# Substitutions in a minibinder against a bdelloid DUF1349 protein

The target was a DUF1349 domain-containing protein from Bdelloidea.

Target sequence: MLHTFFTLLICINGMNSWLTQATSESYTWYNEPTQWSSNSSAIMVHTNGETDFWRQTHYGFERDNGHFYYRSMNGEQSFTITVNVYGNYRVVYDQAGLMLRNDAHNWIKCGIEYVDGIYYASAVVTVNGWSDWSVVPLSQNPNPLRLRVKREREAVHIEYAESENHPFTMMRLAYLPLTKKTNPIMIGIMCASPNEKTDGFDVIFDELNITKHQSNGD

Starting binder: MSKEEKEKILEEMEEIVQGEMEAFTKIIRALRKAGPTPENKALTKIAREMMKEAFKTKSAIEAELAKVRS

The predicted pose of the binder on its target:
């Protein structure tokens, strides 16, 4: 009830367009978490346990049950997406950030990932089912980690900042193929808690913002 | 204050903040179940801001622990 008609009726404050975009093309879940909430300024998630987005090339492990709260855009649209990520990471591989997704075999996830007491700025690029993983160790959990992802056709720039006031650092220039002509790209926030004995963790995303760019003369 | 005493204090502070975060998670869940009244939305916003501050505080405590333990 609230999700389908409420969005259409009112943009109450006019300043909260990132959560109250026009019509039915608002955000929806891929693998909805059991516990989550949102308002005009923030999205809060308690992740389910044993969730991940991963394609394995050598050992055959695959998971596609991570949490992804997304909207769709024209597959050739250039854009910049930014978000602040606040997380209480608890168990190895707890992760939160952004995802750009064509389909199950072609996507990018990036953000923060916790591995045995160390926080990493993390990016995974999956193309045609083959994944690679890049990490940059952080000295602490920055809370927030700020993310900025810019897509220009098949080129994706992934940047992070270790606080609200730090400049962005580029960690990755990646390739993500354009979708077929009529197929959209999905973009949004992502989180997962992969470990088998986890109860999940809490994460808040705020300042989610998407700016579309002109494709022909920028 | 000794290294060991500082470490113990910081660990106790971290336990307190962790408990706050768990409590506000339960409060926000309860407010969601109670429905989207203006009052419940206002209370949820307050609780969410308090959680963001708790996350920042936990990160600060962890940074101080790293200094003490090095």
């Amino acid at each position: 009830m609230l999700h389908t008609f409420f969005t259409l009726l009112i943009c109450i404050n006019g300043m909260n367009s990132w959560l109250t975009q026009a019509t039915s093309e608002s955000y929806t879940w891929y693998n909805e978490p059991t516990q989550w909430s949102s308002n005009s300024s923030a999205i809060m998630v308690h992740t389910n346990g044993e969730t991940d987005f991963w394609r394995q090339t050598h050992y055959g492990f695959e998971r596609d049950n991570g949490h992804f709260y997304y909207r769709s855009m024209n597959g050739e649209q250039s854009f910049t997406i930014t978000v602040n990520v606040y997380g209480n990471y608890r168990v190895v591989y707890d992760q939160a950030g952004l995802m750009l997704r064509n389909d199950a075999h072609n996507w990018i996830k990036c953000g923060i990932e916790y591995v045995d007491g160390i926080y990493y700025a993390s990016a995974v690029v999956t193309v045609n089912g083959w994944s690679d993983w890049s990490v940059v160790p952080l000295s602490q959990n920055p809370n927030p980690l700020r993310l900025r992802v810019k897509r220009e056709r098949e080129a994706v720039h992934i940047e992070y900042a270790e606080s609200e006031n730090h400049p962005f650092t580029m960690m990755r220039l990646a390739y993500l193929p354009l979708t077929k002509k009529t197929n959209p790209i999905m973009i949004g926030i992502m989180c997962a808690s992969p470990n088998e004995k986890t109860d999940g963790f809490d994460v808040i995303f705020d300042e989610l913002n998407i700016t579309k760019h002109q494709s022909n003369g920028d | 204050m000794s290294k060991e005493e500082k470490e113990k204090i910081l660990e106790e502070m971290e336990e307190i903040v962790q408990g706050e975060m768990e409590a506000f998670t339960k409060i926000i869940r309860a407010l969601r179940k109670a429905g989207p009244t203006p009052e419940n939305k206002a209370l949820t916003k307050i609780a969410r801001e308090m959680m963001k501050e708790a996350f920042k505080t936990k990160s600060a405590i962890e940074a101080e622990l790293a200094k003490v333990r090095s």

All structures and effects on binding below were computed rather than measured, and are best read as plausible estimates.

## Helix 2 and the target's strands

Step 1 made R48M in helix 2 of the starting binder, which had no reliable placement on the target and so no assignable partners for Arg48. The variant scored far above the start and became the incumbent. Met48 lay against the target's Ser37, Ser38, Ala42 and Met44, a strand surface that probably suited a flexible, nonpolar side chain better than a charged one.

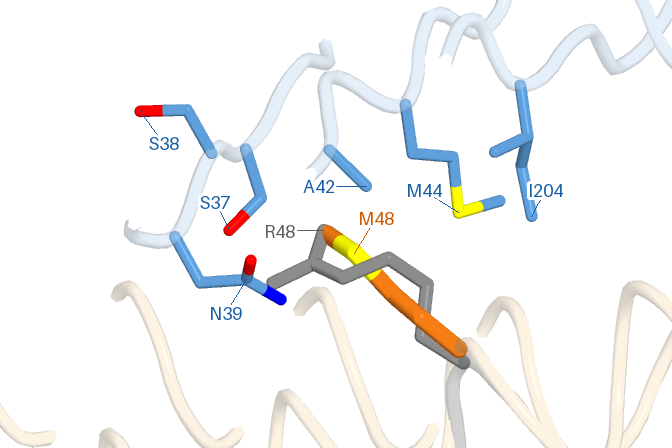
R48M, with the old side chain in gray, the new one in orange, and target residues including Ser37, Ser38, Ala42 and Met44 in blue. In every panel, a dashed line is a polar contact in that particular model; a bond that most other predictions lack is treated as absent in the text.

Step 2 tried K52R, where the binder's lysine had rested on target Tyr86 and Ile204 and formed a salt bridge with Asp206. The substitution was predicted to destabilize the complex severely. Arg52 met target Asn88 instead, and binder residues 48, 51 and 55 lost contacts too. Since the charge was conserved, the broader guanidinium group may have fitted poorly.

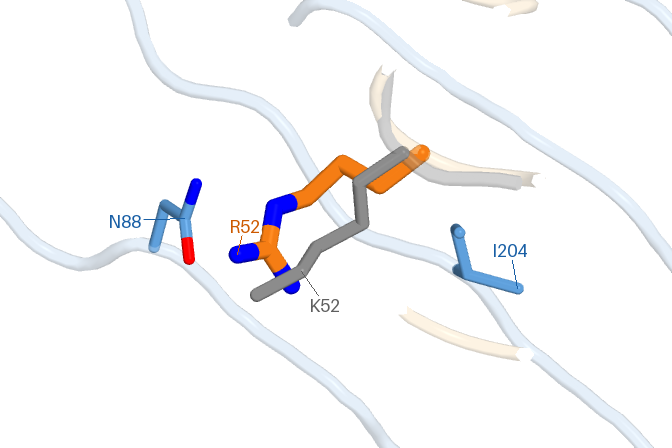
K52R near target Asn88 and Ile204, with the old binder overlaid on the new pose.

Step 3, M48Q, replaced the methionine covering target Ser37, Ser38, Ala42 and Met44. It scored far below the incumbent. Gln48 kept the Met44 contact and hydrogen-bonded to target Ser37 and Asn39, but no longer reached Ser38 or Ala42. Glutamine is close to methionine in size, so new hydrogen bonds apparently could not make up for nonpolar packing.

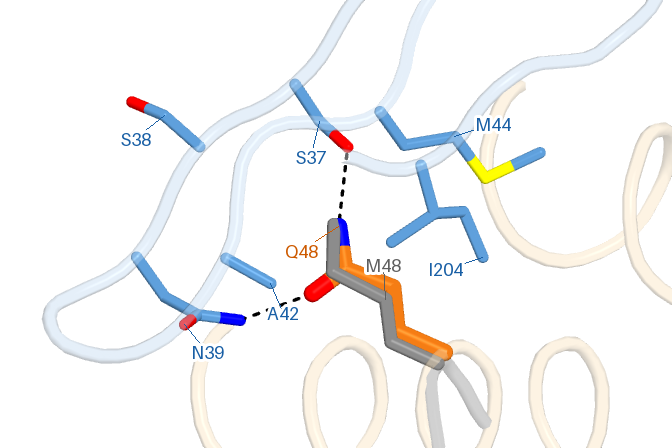
M48Q beside target Ser37, Asn39, Ala42 and Met44.

Step 4, M48E+F55L, changed that methionine along with binder Phe55, which had spread across target Tyr86, Gly87, Asn88 and Asp202 to Ile204. The pair was greatly inferior by the score. Glu48 made the same contacts as glutamine had, while Leu55 retained only Tyr86, Asn88 and Ile204. Polarity at position 48 could have accounted for the drop, leaving leucine's own effect unknown.

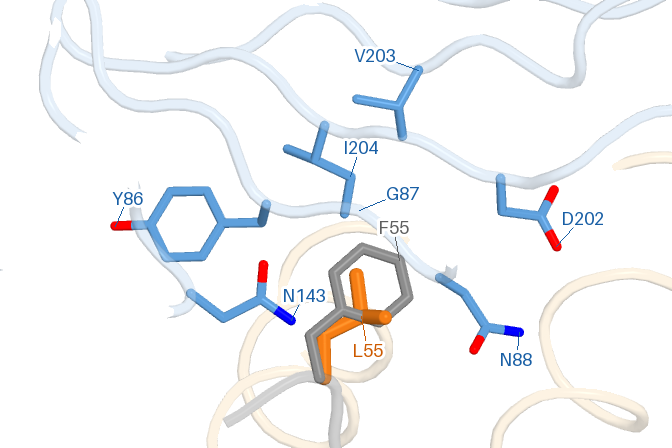
F55L among target Tyr86, Gly87, Asn88, Asp202 and Ile204.

Step 5 introduced M51R at a methionine that touched target Met44, Asp202 and Ile204. This was predicted to diminish binding sharply, and the binder could no longer be placed with confidence. Despite the nearby aspartate, burying a charge against Met44 and Ile204 was probably costly.

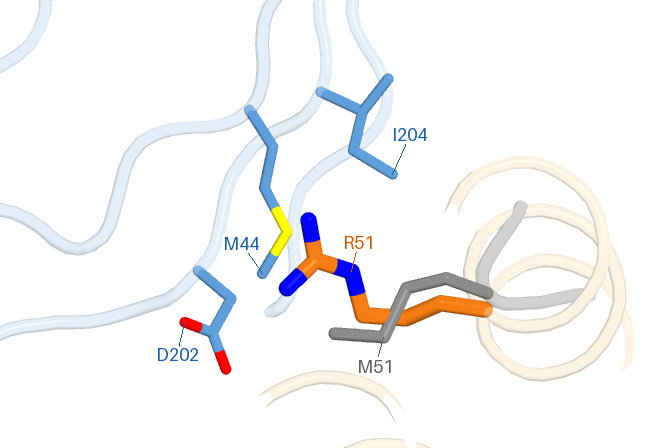
M51R overlaid on the earlier design's pose, with target Met44, Asp202 and Ile204.

## Binder positions facing target Trp36, Tyr119 and Asn141

Step 6 made R32L in helix 1, where the arginine had contacted target Trp36 and Ser37 and hydrogen-bonded to the Trp36 backbone. The variant scored far below the incumbent, which still carried only R48M. Leu32 merely grazed Trp36, and binder Met48 lost target Ser38. A leucine side chain cannot donate a hydrogen bond, though that did not establish the cause.

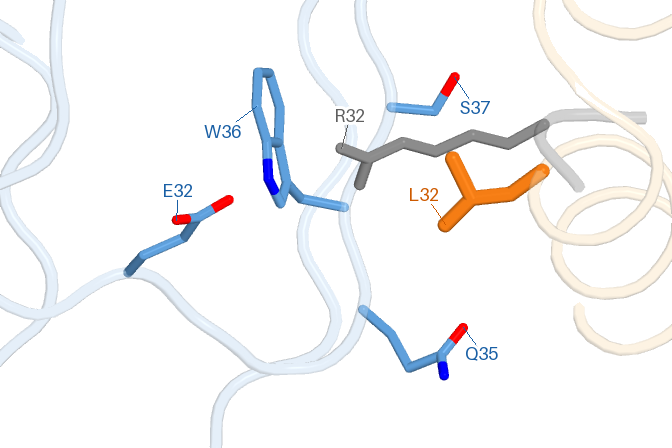
R32L near target Glu32, Gln35, Trp36 and Ser37.

Step 7, R32P, removed the same arginine from target Trp36 and Ser37. It was predicted to be roughly harmless, but was not carried forward. Pro32 only brushed Ser37, and binder Thr25 lost its hydrogen bond to target Asp202. Because proline also gave up the Trp36 bond, that loss alone could not explain leucine's result.

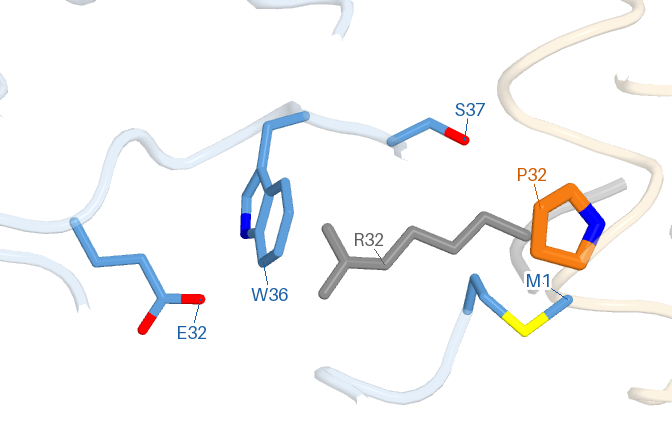
R32P with target Glu32, Trp36 and Ser37.

Step 8, E62D, shortened a helix 2 glutamate that hydrogen-bonded to target Tyr119. The variant scored about level with the incumbent, which stayed. Asp62 had no lasting partner, and binder Lys58 lost its bond to target Asn88, while binder Thr25 and Lys52 gained packing against target Asp202 and Asp206, respectively. The Tyr119 bond appeared dispensable.

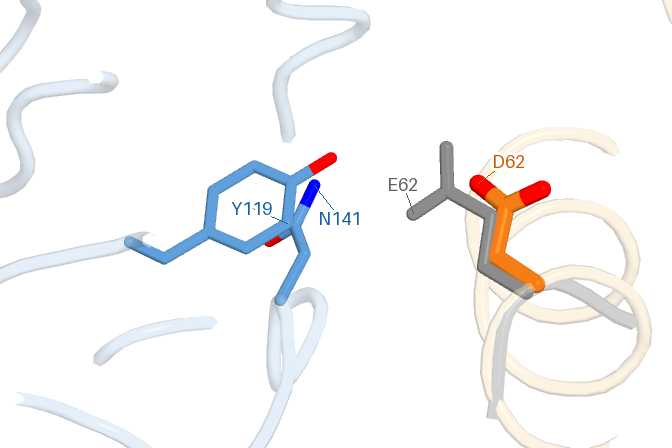
E62D beside target Tyr119 and Asn141.

Step 9, R32F, put an aromatic ring in place of the arginine bonded to the target's Trp36 backbone. It was predicted to be very harmful. Phe32 leaned on target Ser37 alone. Bulky hydrophobic groups seemed unwelcome here, although the contacts did not explain why proline was tolerated.

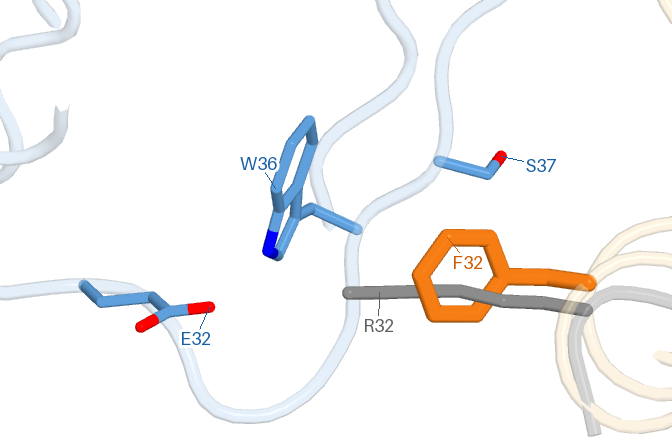
R32F near target Glu32, Trp36 and Ser37.

Step 10 tried S59M in helix 2, where the serine had hydrogen-bonded to target Asn143 and the backbone of Asn141. By the score, the variant was far inferior. The binder adopted another pose, with Met59 against target Gln35. Methionine lacks the hydroxyl and may also have been too large to sit beside the asparagine loop.

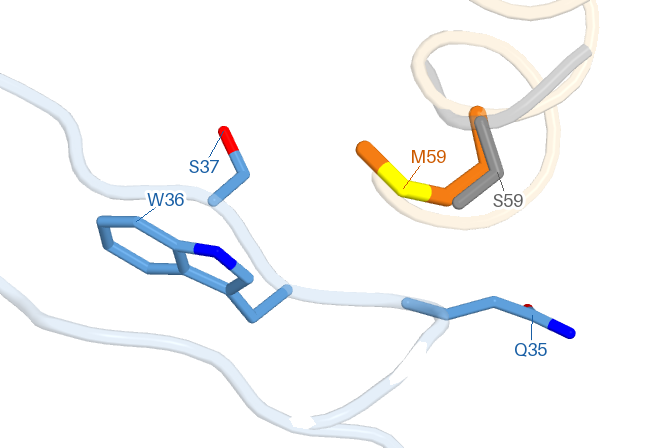
S59M near target Gln35, Trp36 and Ser37, with the old binder overlaid on the new pose.

Step 11, E62I, again replaced the glutamate bonded to target Tyr119. Predicted binding was greatly diminished. The binder docked differently, and Ile62 found no consistent partner. As aspartate had lost the same bond harmlessly, the likelier problem was exchanging an acidic group for a branched, nonpolar one.

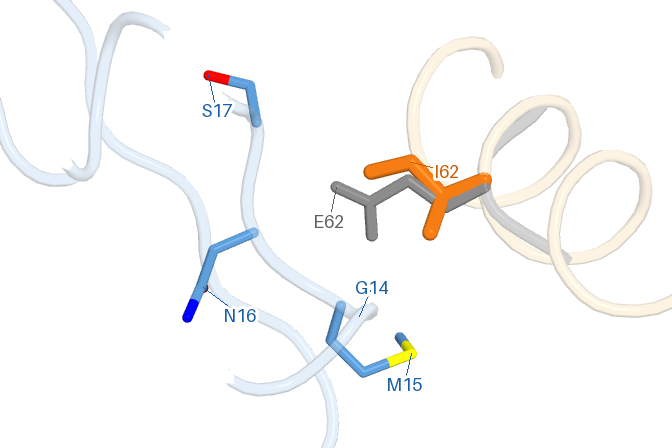
E62I with target Gly14 to Ser17, the old binder superposed on the new pose.

## Around the target's Tyr86

Step 12 made F55M. The binder's ring had covered target Tyr86 to Asn88 and Asp202 to Ile204, while its backbone hydrogen-bonded to Asn143. The substitution was predicted to stabilize the complex and joined R48M in the incumbent. Met55 kept that bond and the contacts with Tyr86, Gly87, Asp202 and Ile204. Binder Thr25 gained contacts with target Gln35 and Asp202, although some packing on target Ser37 and Ser38 was lost. A flexible chain may have let the helices settle more comfortably while itself covering less surface.

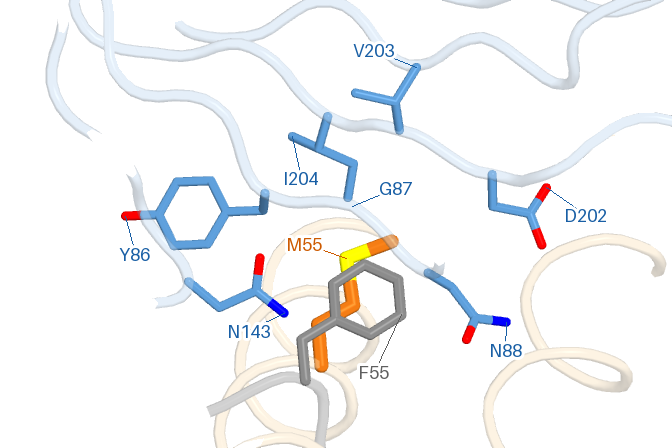
F55M among target Tyr86, Gly87, Asn143, Asp202 and Ile204.

Step 13, K56H, altered the neighboring binder lysine, which lay along target Tyr86. It scored below the new incumbent and was dropped. His56 hydrogen-bonded to the target's Asn143 backbone instead, while binder Thr25 lost its recent gains and binder Gln18 its bond to target Asn88. Lysine's long aliphatic stem was perhaps more useful against the tyrosine ring than the new bond was at the loop.

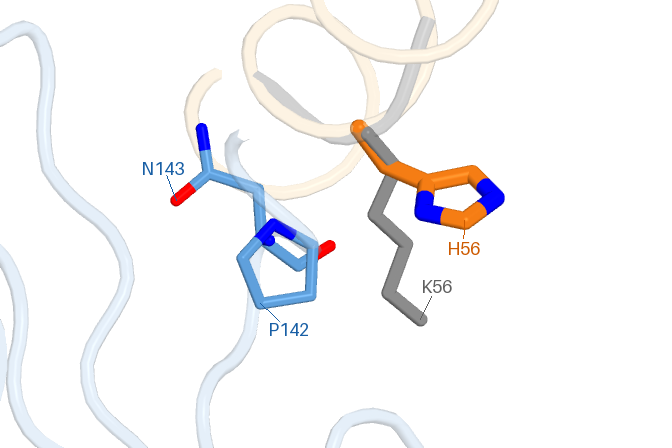
K56H beside target Pro142 and Asn143, with the old binder overlaid on the new pose.

## Helix 1 along the target's Gln35 and Asn88

Step 14 combined M21I+R29M. Binder Met21 had touched target Asn88, and binder Arg29 had lain against target Gln35 and hydrogen-bonded to it. The pair was superior by the score, and both were carried forward. Ile21 reached target Asp202 as well as Asn88, and Met29 spanned Gln35 and Trp36. Binder Glu22 gained a salt bridge to target Arg90, while binder Arg32 lost one to target Glu32. Broader packing by the new side chains may have helped, but neither substitution could be credited alone.

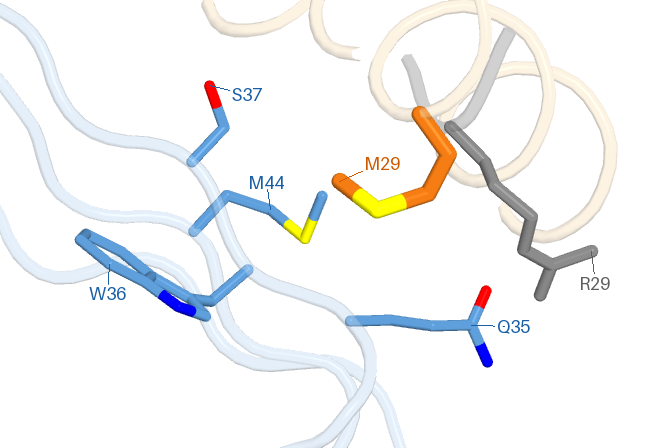
R29M with target Gln35, Trp36, Ser37 and Met44.

## Helix 2 between the target's Ile204 and Asn143

Step 15 tried M51I+K52F. The binder's methionine had contacted target Met44, Asp202 and Ile204, and its lysine Tyr86, Ile204 and Asp206. Together the substitutions were predicted to be harmful. In an altered pose, Ile51 touched only Ile204, while Phe52 lay over target Met44, Val45, His46, Asp202 and Ile204. Either the missing Asp206 salt bridge or isoleucine's shorter reach could have been responsible.

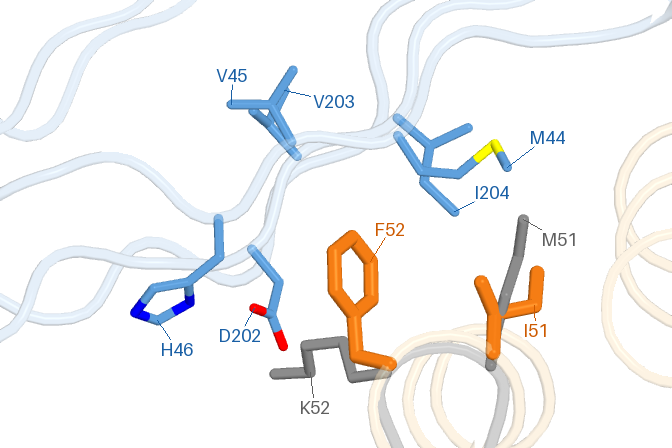
M51I+K52F near target Met44, His46, Asp202 and Ile204, with the old binder superposed on the new pose.

Step 16, S59G, removed the side chain that bonded to target Asn141 and Asn143. The variant scored below the incumbent. Gly59 made no persistent contact, and glycine also tends to loosen helices. Taken with S59M, this suggested that the loop favored a small hydrogen-bonding partner.

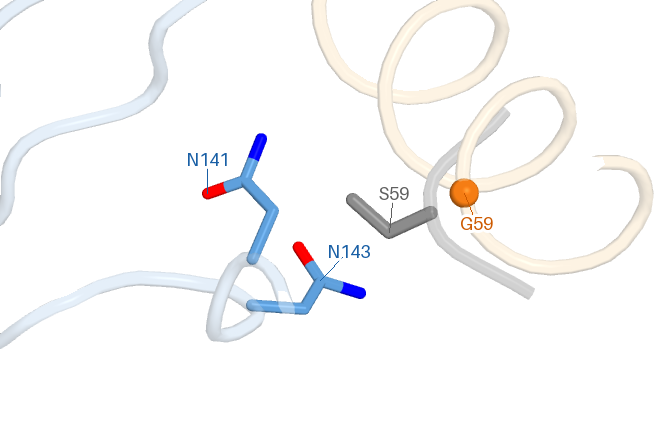
S59G beside target Asn141 and Asn143.

## Helix 1 between the target's Asp202 and Trp36

Step 17 made T25R+R32K, replacing binder residues that hydrogen-bonded to target Asp202 and the Trp36 backbone, respectively. Predicted binding was essentially unchanged, and the incumbent stayed. Arg25 formed a salt bridge with Asp202, bonded to target Gln35 and His46, and touched Met44, while Lys32 kept the backbone bond. The cost of desolvating arginine, or the lost bridge between binder Glu22 and target Arg90, may have offset these gains.

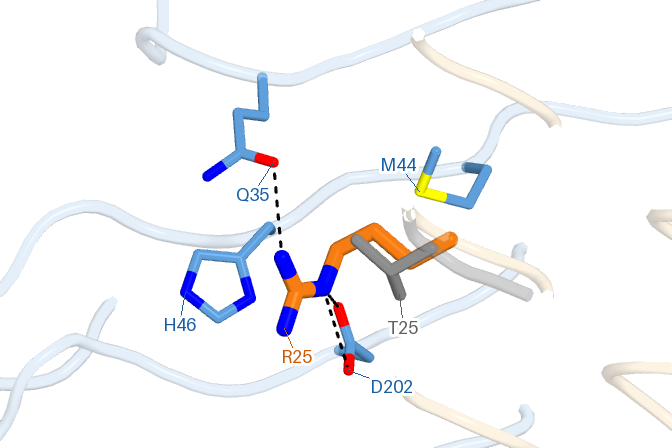
T25R among target Gln35, Met44, His46 and Asp202.

Step 18 applied R32K alone to the arginine that rested on target Trp36 and bonded to its backbone. It was predicted to be harmless, without a clear benefit, and was not kept. Lys32 preserved the bond and shifted its packing to target Ser37, so one long, basic donor seemed able to replace another. This implied that T25R had also made little net difference.

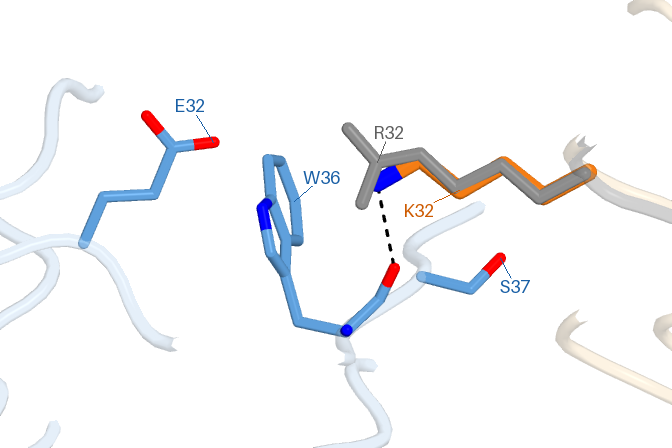
R32K near target Glu32, Trp36 and Ser37.

## The whole interface

The highest-ranked design was the incumbent from step 14, M21I+R29M+R48M+F55M. It scored far above the start and had a confidently predicted interface.

Final binder: MSKEEKEKILEEMEEIVQGEIEAFTKIIMALRKAGPTPENKALTKIAMEMMKEAMKTKSAIEAELAKVRS

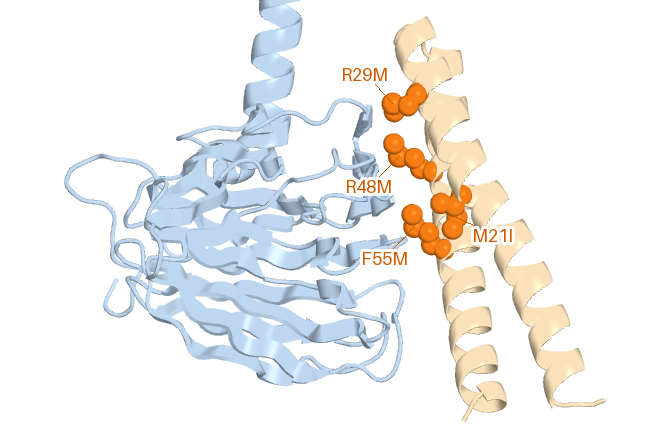
The final complex, with the target in pale blue, the binder in pale orange and side chains differing from the start as orange spheres.

The predictions favored flexible, nonpolar side chains on helix 2: Met48 against target Ala42 and Met44, Met51 against Met44 and Ile204, and Met55 beside Tyr86. Around them, they favored binder Lys52 paired with target Asp206, Lys56 along target Tyr86, and Ser59 bonded to the target's asparagine loop. On helix 1, Ile21 and Met29 were preferred as a pair. Binder position 32 accepted arginine, lysine or, unexpectedly, proline, and position 62 accepted either acidic residue.

The predictions argued against polar or charged residues at binder position 48, arginine at 51 or 52, histidine at 56, methionine or glycine at 59, and bulky hydrophobic groups at 32 or 62. They also disfavored gaining a hydrogen bond at the expense of nonpolar packing on the target's strands.